# Side-chain edits in a nanobody designed against thioredoxin

The target was thioredoxin, a small redox protein that reduces disulfide bonds in other proteins.

Target sequence: MVQVVTDANFEVETQEGVVLVDFWAPWCGPCRMQAPILEQLAEELDEDELRIYKMDVDENPNTARQFGIMSIPTLLFKKDGQVVKQVAGVHTKDQIKAILAEIG

Starting nanobody (VHH) sequence: EVQLVESGGGLVQPGRSLTLSCAASGFTVSDYYMGWYRQAPGKQRELVAAIDGDETYYADSVKGRFTISRDNAKNSIYLQMNSLRPEDTALYYCARGDEEDGSMVIKYWGQGTQVTVSS

Here is the predicted structure of the unmutated complex.
């Protein structure tokens, strides 16, 4: 249920609603720990509550550079097209839910 | 002191092969993510291949043509580049990734070795 986003469609896919983008790479050990947590959230939450995407930073360097992605995983939260939070490192389901509650 | 020294670059004709080497000092290569990256003029640095533990990763543009390997006795990684194309022309860098606070950062880079593929 976590969908892929690329340099080509990032803006269109993330301009409405509450969106979480996971910046990751296949070689990244911590990113592999983050992935199943996000898949669980995607199963628990309706797309109207949260849409979850992932972006491979090696295949999509332009967007990674745009947001200054210096370490991975980095989780980017957008609400109605605006970046509302950007956090680095593996986050638990509870930590992500707390961020979502803060966003409203 | 962590050092990464690349070698093996050069000018080659399309369709030929090269082997790049990265000699590491100050750490044990098998304990870390190690990657080959490349940067062509006017383009951003991009991942070519990586090795971490027993796992290897390749950019789609080089799959089937390039092979990354590690020699623990020589504390080195290698990039075997077969069927070279003009598009592979770039400065090739060896890099080490470190895990910090639940994230991965590419912390160390070599100075690079130039590969030029031209007829």
């Amino acid at each position: 249920m976590v969908q892929v986003v690329t340099d080509a469609n990032f803006e269109v896919e993330t301009q409405e609603g509450v969106v979480l983008v996971d910046f990751w790479a296949p070689w990244c050990g911590p990113c592999r720990m983050q992935a199943p947590i996000l898949e669980q959230l995607a199963e628990e939450l309706d797309e109207d509550e949260l849409r979850i995407y992932k972006m491979d930073v090696d295949e999509n360097p332009n967007t990674a550079r745009q947001f200054g992605i210096m370490s991975i995983p980095t989780l980017l939260f957008k609400k109605d097209g605006q970046v509302v939070k950007q956090v680095a490192g593996v986050h638990t389901k509870d930590q992500i839910k707390a961020i979502l509650a803060e966003i409203g | 002191e962590v050092q990464l020294v690349e070698s093996g670059g050069g000018l080659v004709q399309p369709g030929r092969s090269l082997t790049l080497s990265c000699a590491a000092s100050g750490f044990t290569v098998s304990d870390y993510y190690m990657g080959w990256y490349r940067q062509a003029p006017g383009k951003q640095r991009e991942l070519v291949a990586a090795i971490d533990g027993d796992e290897t990763y390749y950019a789609d543009s080089v799959k089937g043509r390039f092979t990354i390997s590690r020699d623990n006795a020589k504390n080195s990684i290698y990039l075997q580049m077969n069927s070279l194309r003009p598009e592979d022309t770039a400065l090739y860098y060896c890099a080490r990734g470190d895990e910090e606070d639940g994230s991965m950062v590419i912390k160390y880079w070599g100075q690079g070795t130039q590969v030029t593929v031209s007829s």

Residues were numbered sequentially along each chain, without an antibody numbering scheme. The site on the target comprised loop residues P26 to C28, D58, E59, M70 to P73, G89 and V90, together with helical residues G29, P30, R32, P61, N62 and R65.

All structures and outcomes came from computational prediction, and none was measured in an assay. Each mutant was made from and compared with the current lead, the best design up to that point.

## 1. S103G

With S103G applied, binding to the target was predicted to be greatly reduced. In the binder's CDR3, S103 had lightly brushed target P30, S71, I72, P73 and G89. The mutant could not be placed reliably, so its contacts offered no explanation, although glycine may have made the loop too flexible.

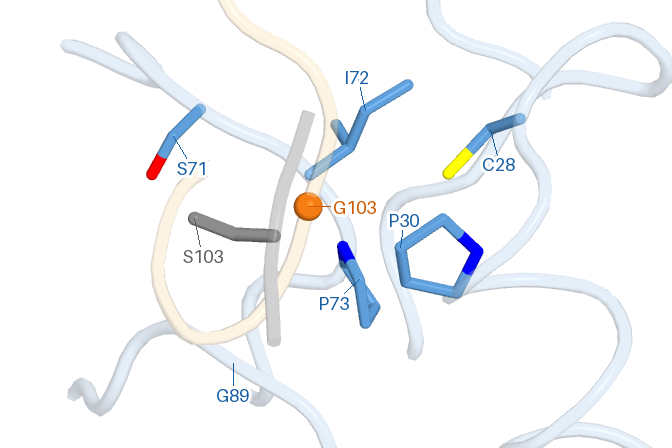
S103G laid onto the earlier design's pose, with the old side chain in gray, the new residue in orange and target C28, P30, S71, I72, P73 and G89 in blue. Each close-up shows one of several predicted models, with close polar atoms joined by dashes; the text follows the consensus of the predictions, so the two can differ.

## 2. S103L

Predicted affinity for the S103L mutant went down. Leucine put a branched hydrocarbon where the binder's small serine had grazed the target. Crowding was a plausible cause, but the modelled complex was too uncertain to show it.

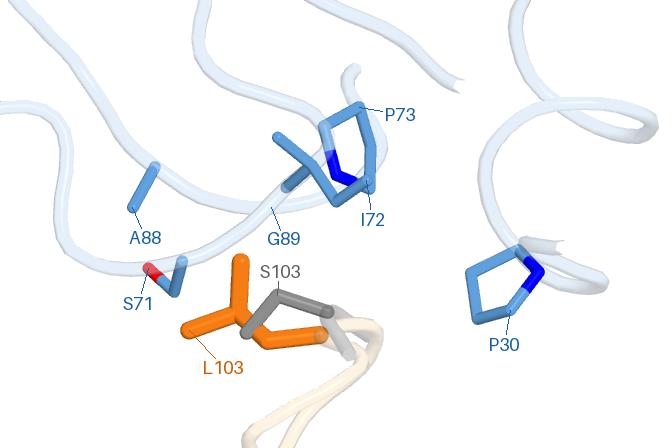
S103L with target P30, S71, I72, P73, A88 and G89.

## 3. M104L

In the calculations, M104L appeared to compromise binding. CDR3 residue M104 had rested against target W27, C28 and P30 and formed a main-chain hydrogen bond with target I72. No dependable pose emerged for the mutant. Methionine's flexible, unbranched chain may have followed this surface better than leucine could.

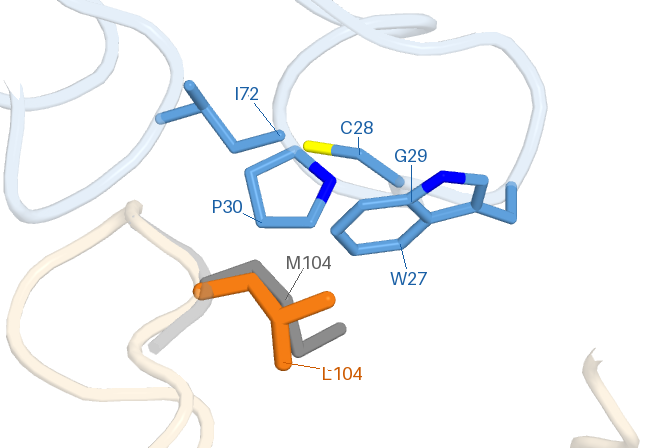
M104L with target W27, C28, G29, P30 and I72.

## 4. Y33V

Y33V, compared with the current lead, was predicted to enhance affinity greatly. Both side chains at this CDR1 position packed against target W27. With valine, binder A50 also reached that tryptophan, while binder Y57 lost its hydrogen bond to the backbone of target P26. Removing the bulky ring may have let the tryptophan settle more comfortably against the binder. This mutant became the current lead.

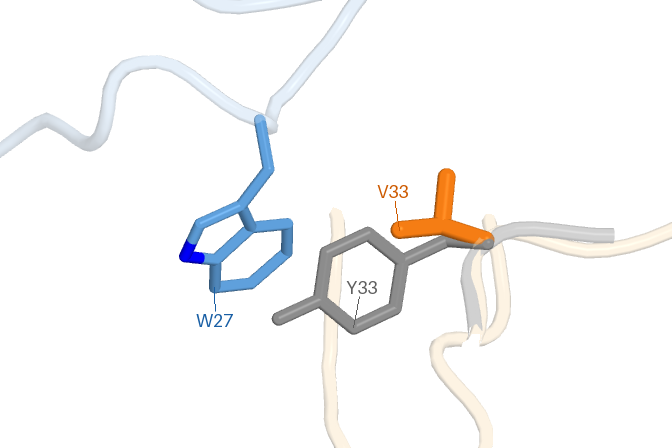
Y33V with target W27.

## 5. Y57H

The Y57H mutant was expected to bind the target more loosely. In CDR2, Y57 had lain against target P26 and W27 and hydrogen-bonded to target R32. Histidine kept the packing but lost the bond, probably because its smaller ring lacked the reach of tyrosine's hydroxyl.

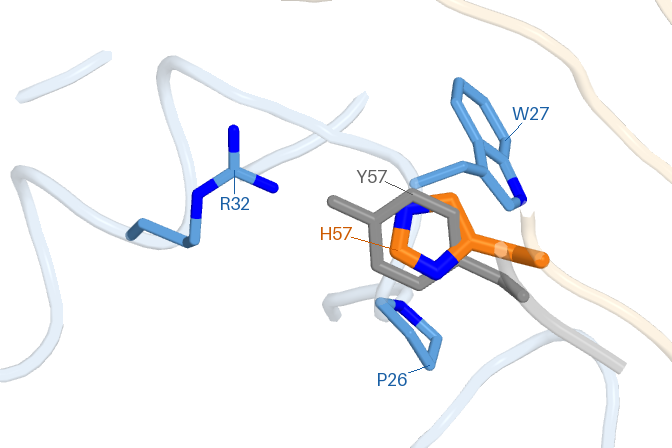
Y57H with target P26, W27 and R32.

## 6. S103H

With S103H applied, modelled binding was reduced. Where the CDR3 serine had made only glancing contact, histidine hydrogen-bonded to target S71 and pressed against both it and target G89. The added contacts brought no net benefit, which suggested a cost to fitting a ring into this space.

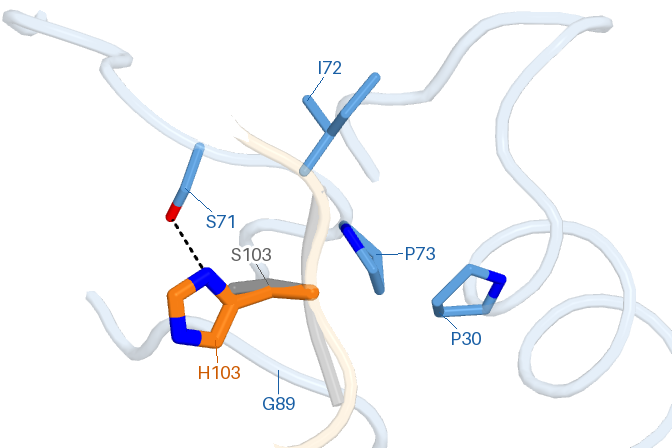
S103H with target P30, S71, I72, P73 and G89.

## 7. S103A

Predicted affinity for the S103A mutant went up. Like serine, alanine only skimmed target P30, S71, I72, P73 and G89, so the contacts did not explain the gain. Alanine may have avoided burying a polar hydroxyl while staying small and restraining CDR3 more than glycine would. The edit joined Y33V in the current lead.

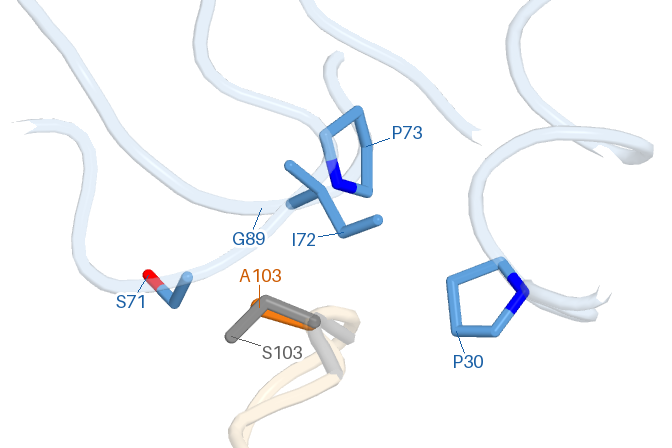
S103A with target P30, S71, I72, P73 and G89.

## 8. A103L

In the calculations, A103L appeared to compromise binding severely. Leucine replaced alanine's light touch with packing against target S71, A88 and G89, but neighbouring binder G102 lost its main-chain hydrogen bond to target V90. The extra bulk probably displaced the loop, consistent with the earlier leucine and histidine results.

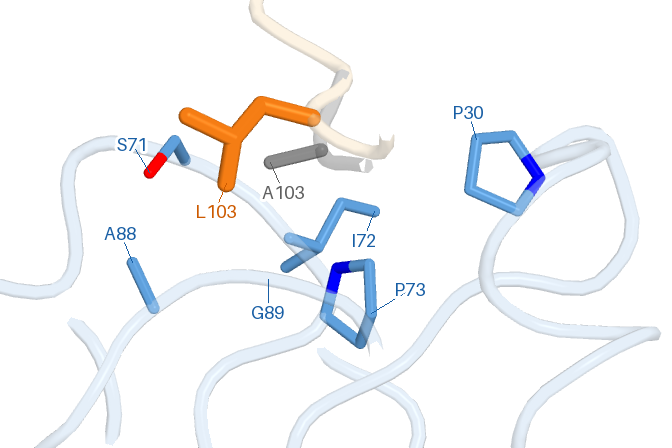
A103L with target P30, S71, I72, P73, A88 and G89.

## 9. Y57N

Y57N, compared with the current lead, was predicted to reduce affinity sharply. Asparagine still met target P26 and W27 but lacked tyrosine's hydrogen bond to target R32, which formed a salt bridge with binder E55 instead. That pairing apparently could not make up for removing the aromatic ring and its hydroxyl from CDR2.

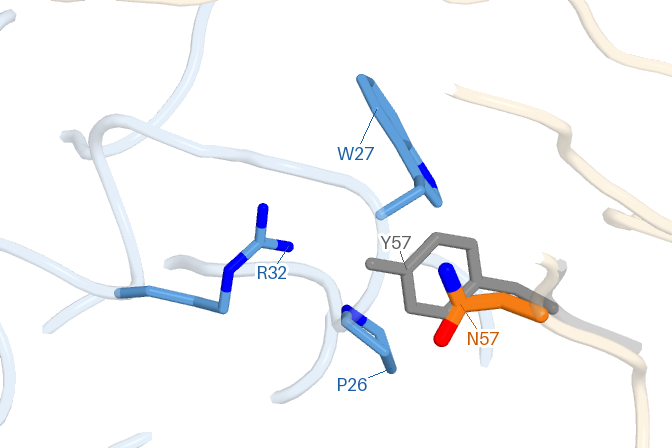
Y57N with target P26, W27 and R32.

## 10. G102H

The G102H mutant was expected to bind far more loosely. Histidine retained the CDR3 glycine's backbone hydrogen bond with target V90 and added packing against that residue. Elsewhere, binder framework residue Q44 lost its hydrogen bond to target N62. Glycine permits backbone angles that other residues resist, so replacing it may have strained the loop and shifted the binder.

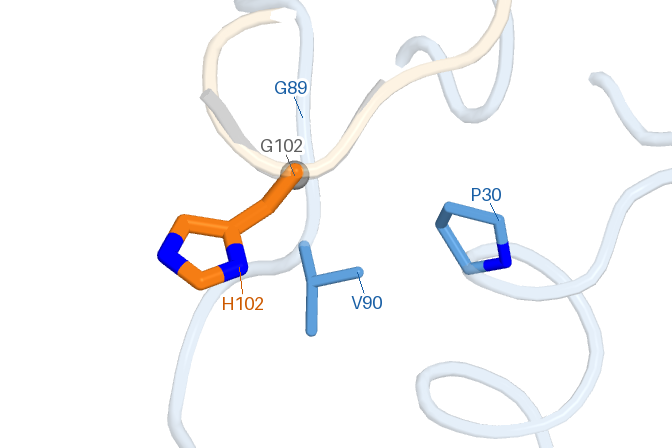
G102H with target P30, G89 and V90.

## 11. D101E

With D101E applied, predicted binding was roughly maintained. Either acidic side chain at this CDR3 position made only marginal contact with target G89, so the extra length probably mattered little. A salt bridge between binder D52 and target R32 disappeared without evident cost. The edit was not carried forward.

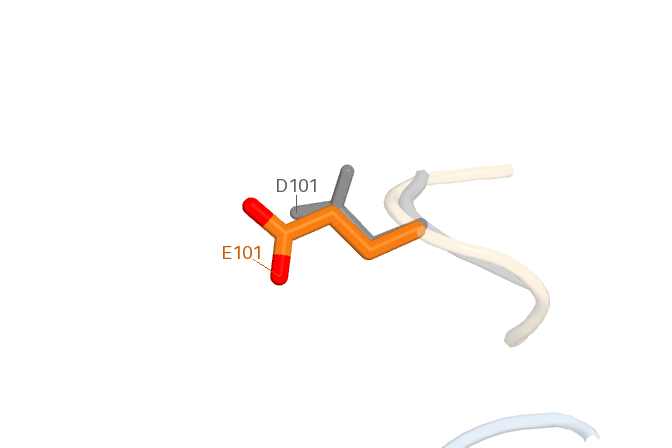
D101E, with no target residue close enough to be drawn.

## 12. G102K

Predicted affinity for the G102K mutant fell. Like histidine, lysine preserved the backbone bond to target V90 and added side-chain contact with it. This time no contact was lost elsewhere, which suggested that the binder's loop favored glycine itself at this position.

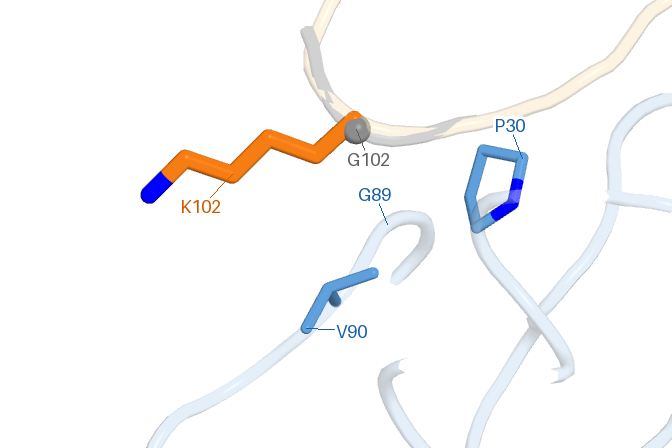
G102K with target P30, G89 and V90.

## 13. Y57V

In the calculations, Y57V appeared to weaken binding greatly. The mutant had no trustworthy placement, leaving its contacts unknown. Valine has neither the ring that had covered target P26 and W27 nor a hydroxyl to offer target R32, and both absences plausibly contributed.

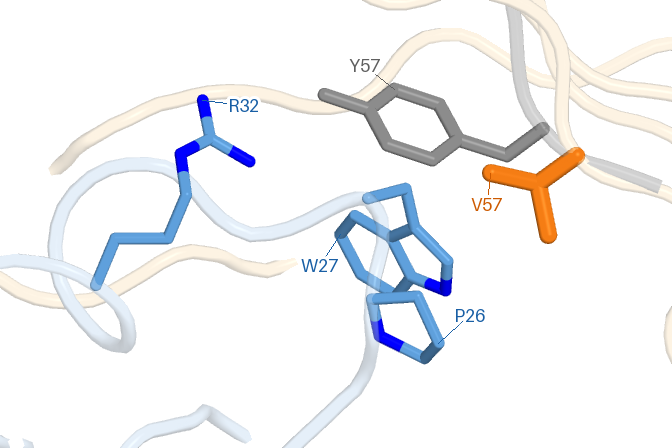
Y57V with target P26, W27 and R32.

## 14. D52K

D52K, compared with the current lead, was predicted to reduce affinity by a wide margin. In CDR2, D52 had formed a salt bridge with target R32. Lysine found no stable contact on the target, and the arginine paired with binder E55 instead. Because D101E had shed the original bridge harmlessly, the likelier problem was introducing a long, positively charged side chain near the arginine.

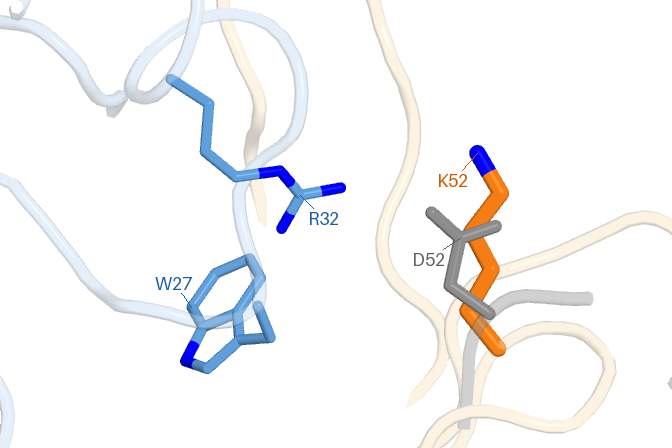
D52K with target W27 and R32.

## 15. V33L

The V33L mutant was expected to bind the target more tightly. Leucine, like valine, packed against target W27, although binder A50 no longer did so and binder D52 lost its salt bridge to target R32. These contacts alone did not account for the gain. Leucine may have fitted the tryptophan better, reaching farther than valine without tyrosine's rigid bulk. This mutant became the current lead.

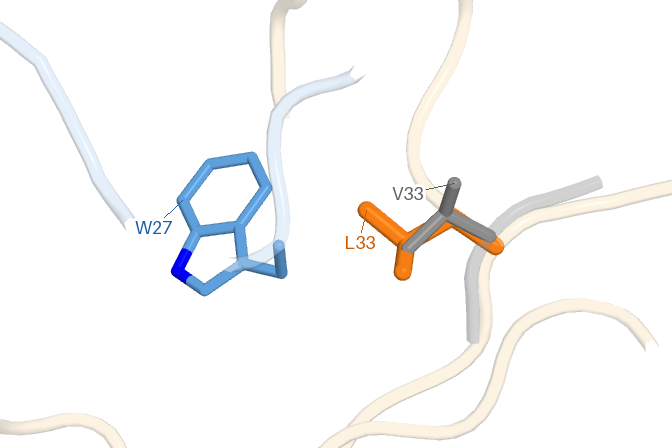
V33L with target W27.

## 16. I106V

With I106V applied, computed binding was reduced. CDR3 residue I106 had packed against target W27, whereas valine, one carbon smaller, scarcely reached it. The loss of hydrophobic contact with the tryptophan was the probable cause.

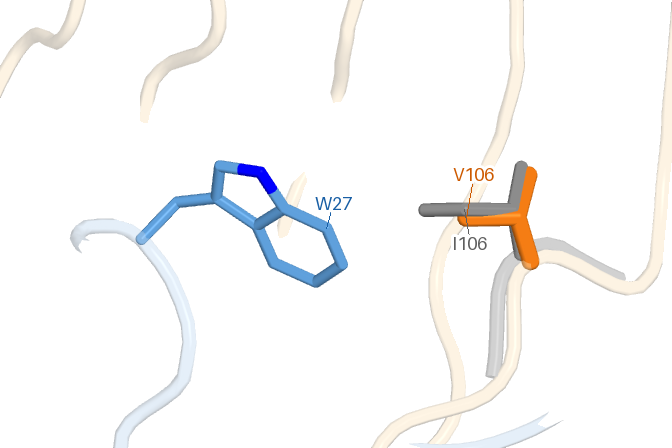
I106V with target W27.

## The best design

The overall best was mutant 15, which differed from the start by Y33L and S103A. It ranked far above the starting design in predicted binding, and its interface was modelled with confidence.

Final sequence: EVQLVESGGGLVQPGRSLTLSCAASGFTVSDYLMGWYRQAPGKQRELVAAIDGDETYYADSVKGRFTISRDNAKNSIYLQMNSLRPEDTALYYCARGDEEDGAMVIKYWGQGTQVTVSS

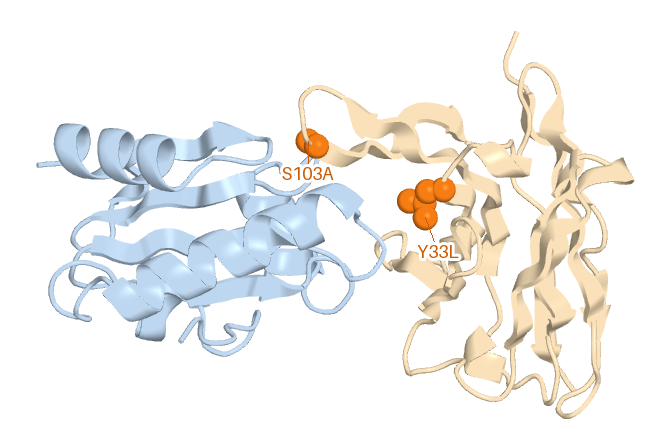
The whole final complex, with the target in pale blue, the binder in pale orange and the side chains from Y33L and S103A as orange spheres.

## What this target wanted from a binder

The predictions favored closely fitted hydrophobic side chains around target W27, supplied by binder L33, Y57, M104 and I106. Position 33 did best with a medium-sized aliphatic residue, leucine ranking above valine and valine above tyrosine. Methionine was preferred to leucine at 104, and isoleucine to valine at 106. At 57, tyrosine outperformed every replacement tried, probably because it combined aromatic packing with a hydrogen bond to target R32.

Along CDR3, binder G102 and M104 made backbone hydrogen bonds to target V90 and I72, respectively, and the predictions favored glycine at 102 and alanine at 103. Other contacts went untested, including binder Q44 with target N62, binder L47 with target D58, binder E99 with target P30 and binder V105 with target S71. So did the close approach of like charges between binder D60 and target E59.

The binder edits to avoid, on these predictions, were bulky side chains at 102 or 103, glycine at 103, smaller substitutes for Y57 or I106, and lysine at 52 near target R32. Extra contacts did not by themselves improve predicted binding, and where the CDR3 backbone ran close to target G89 and V90, small residues fared best.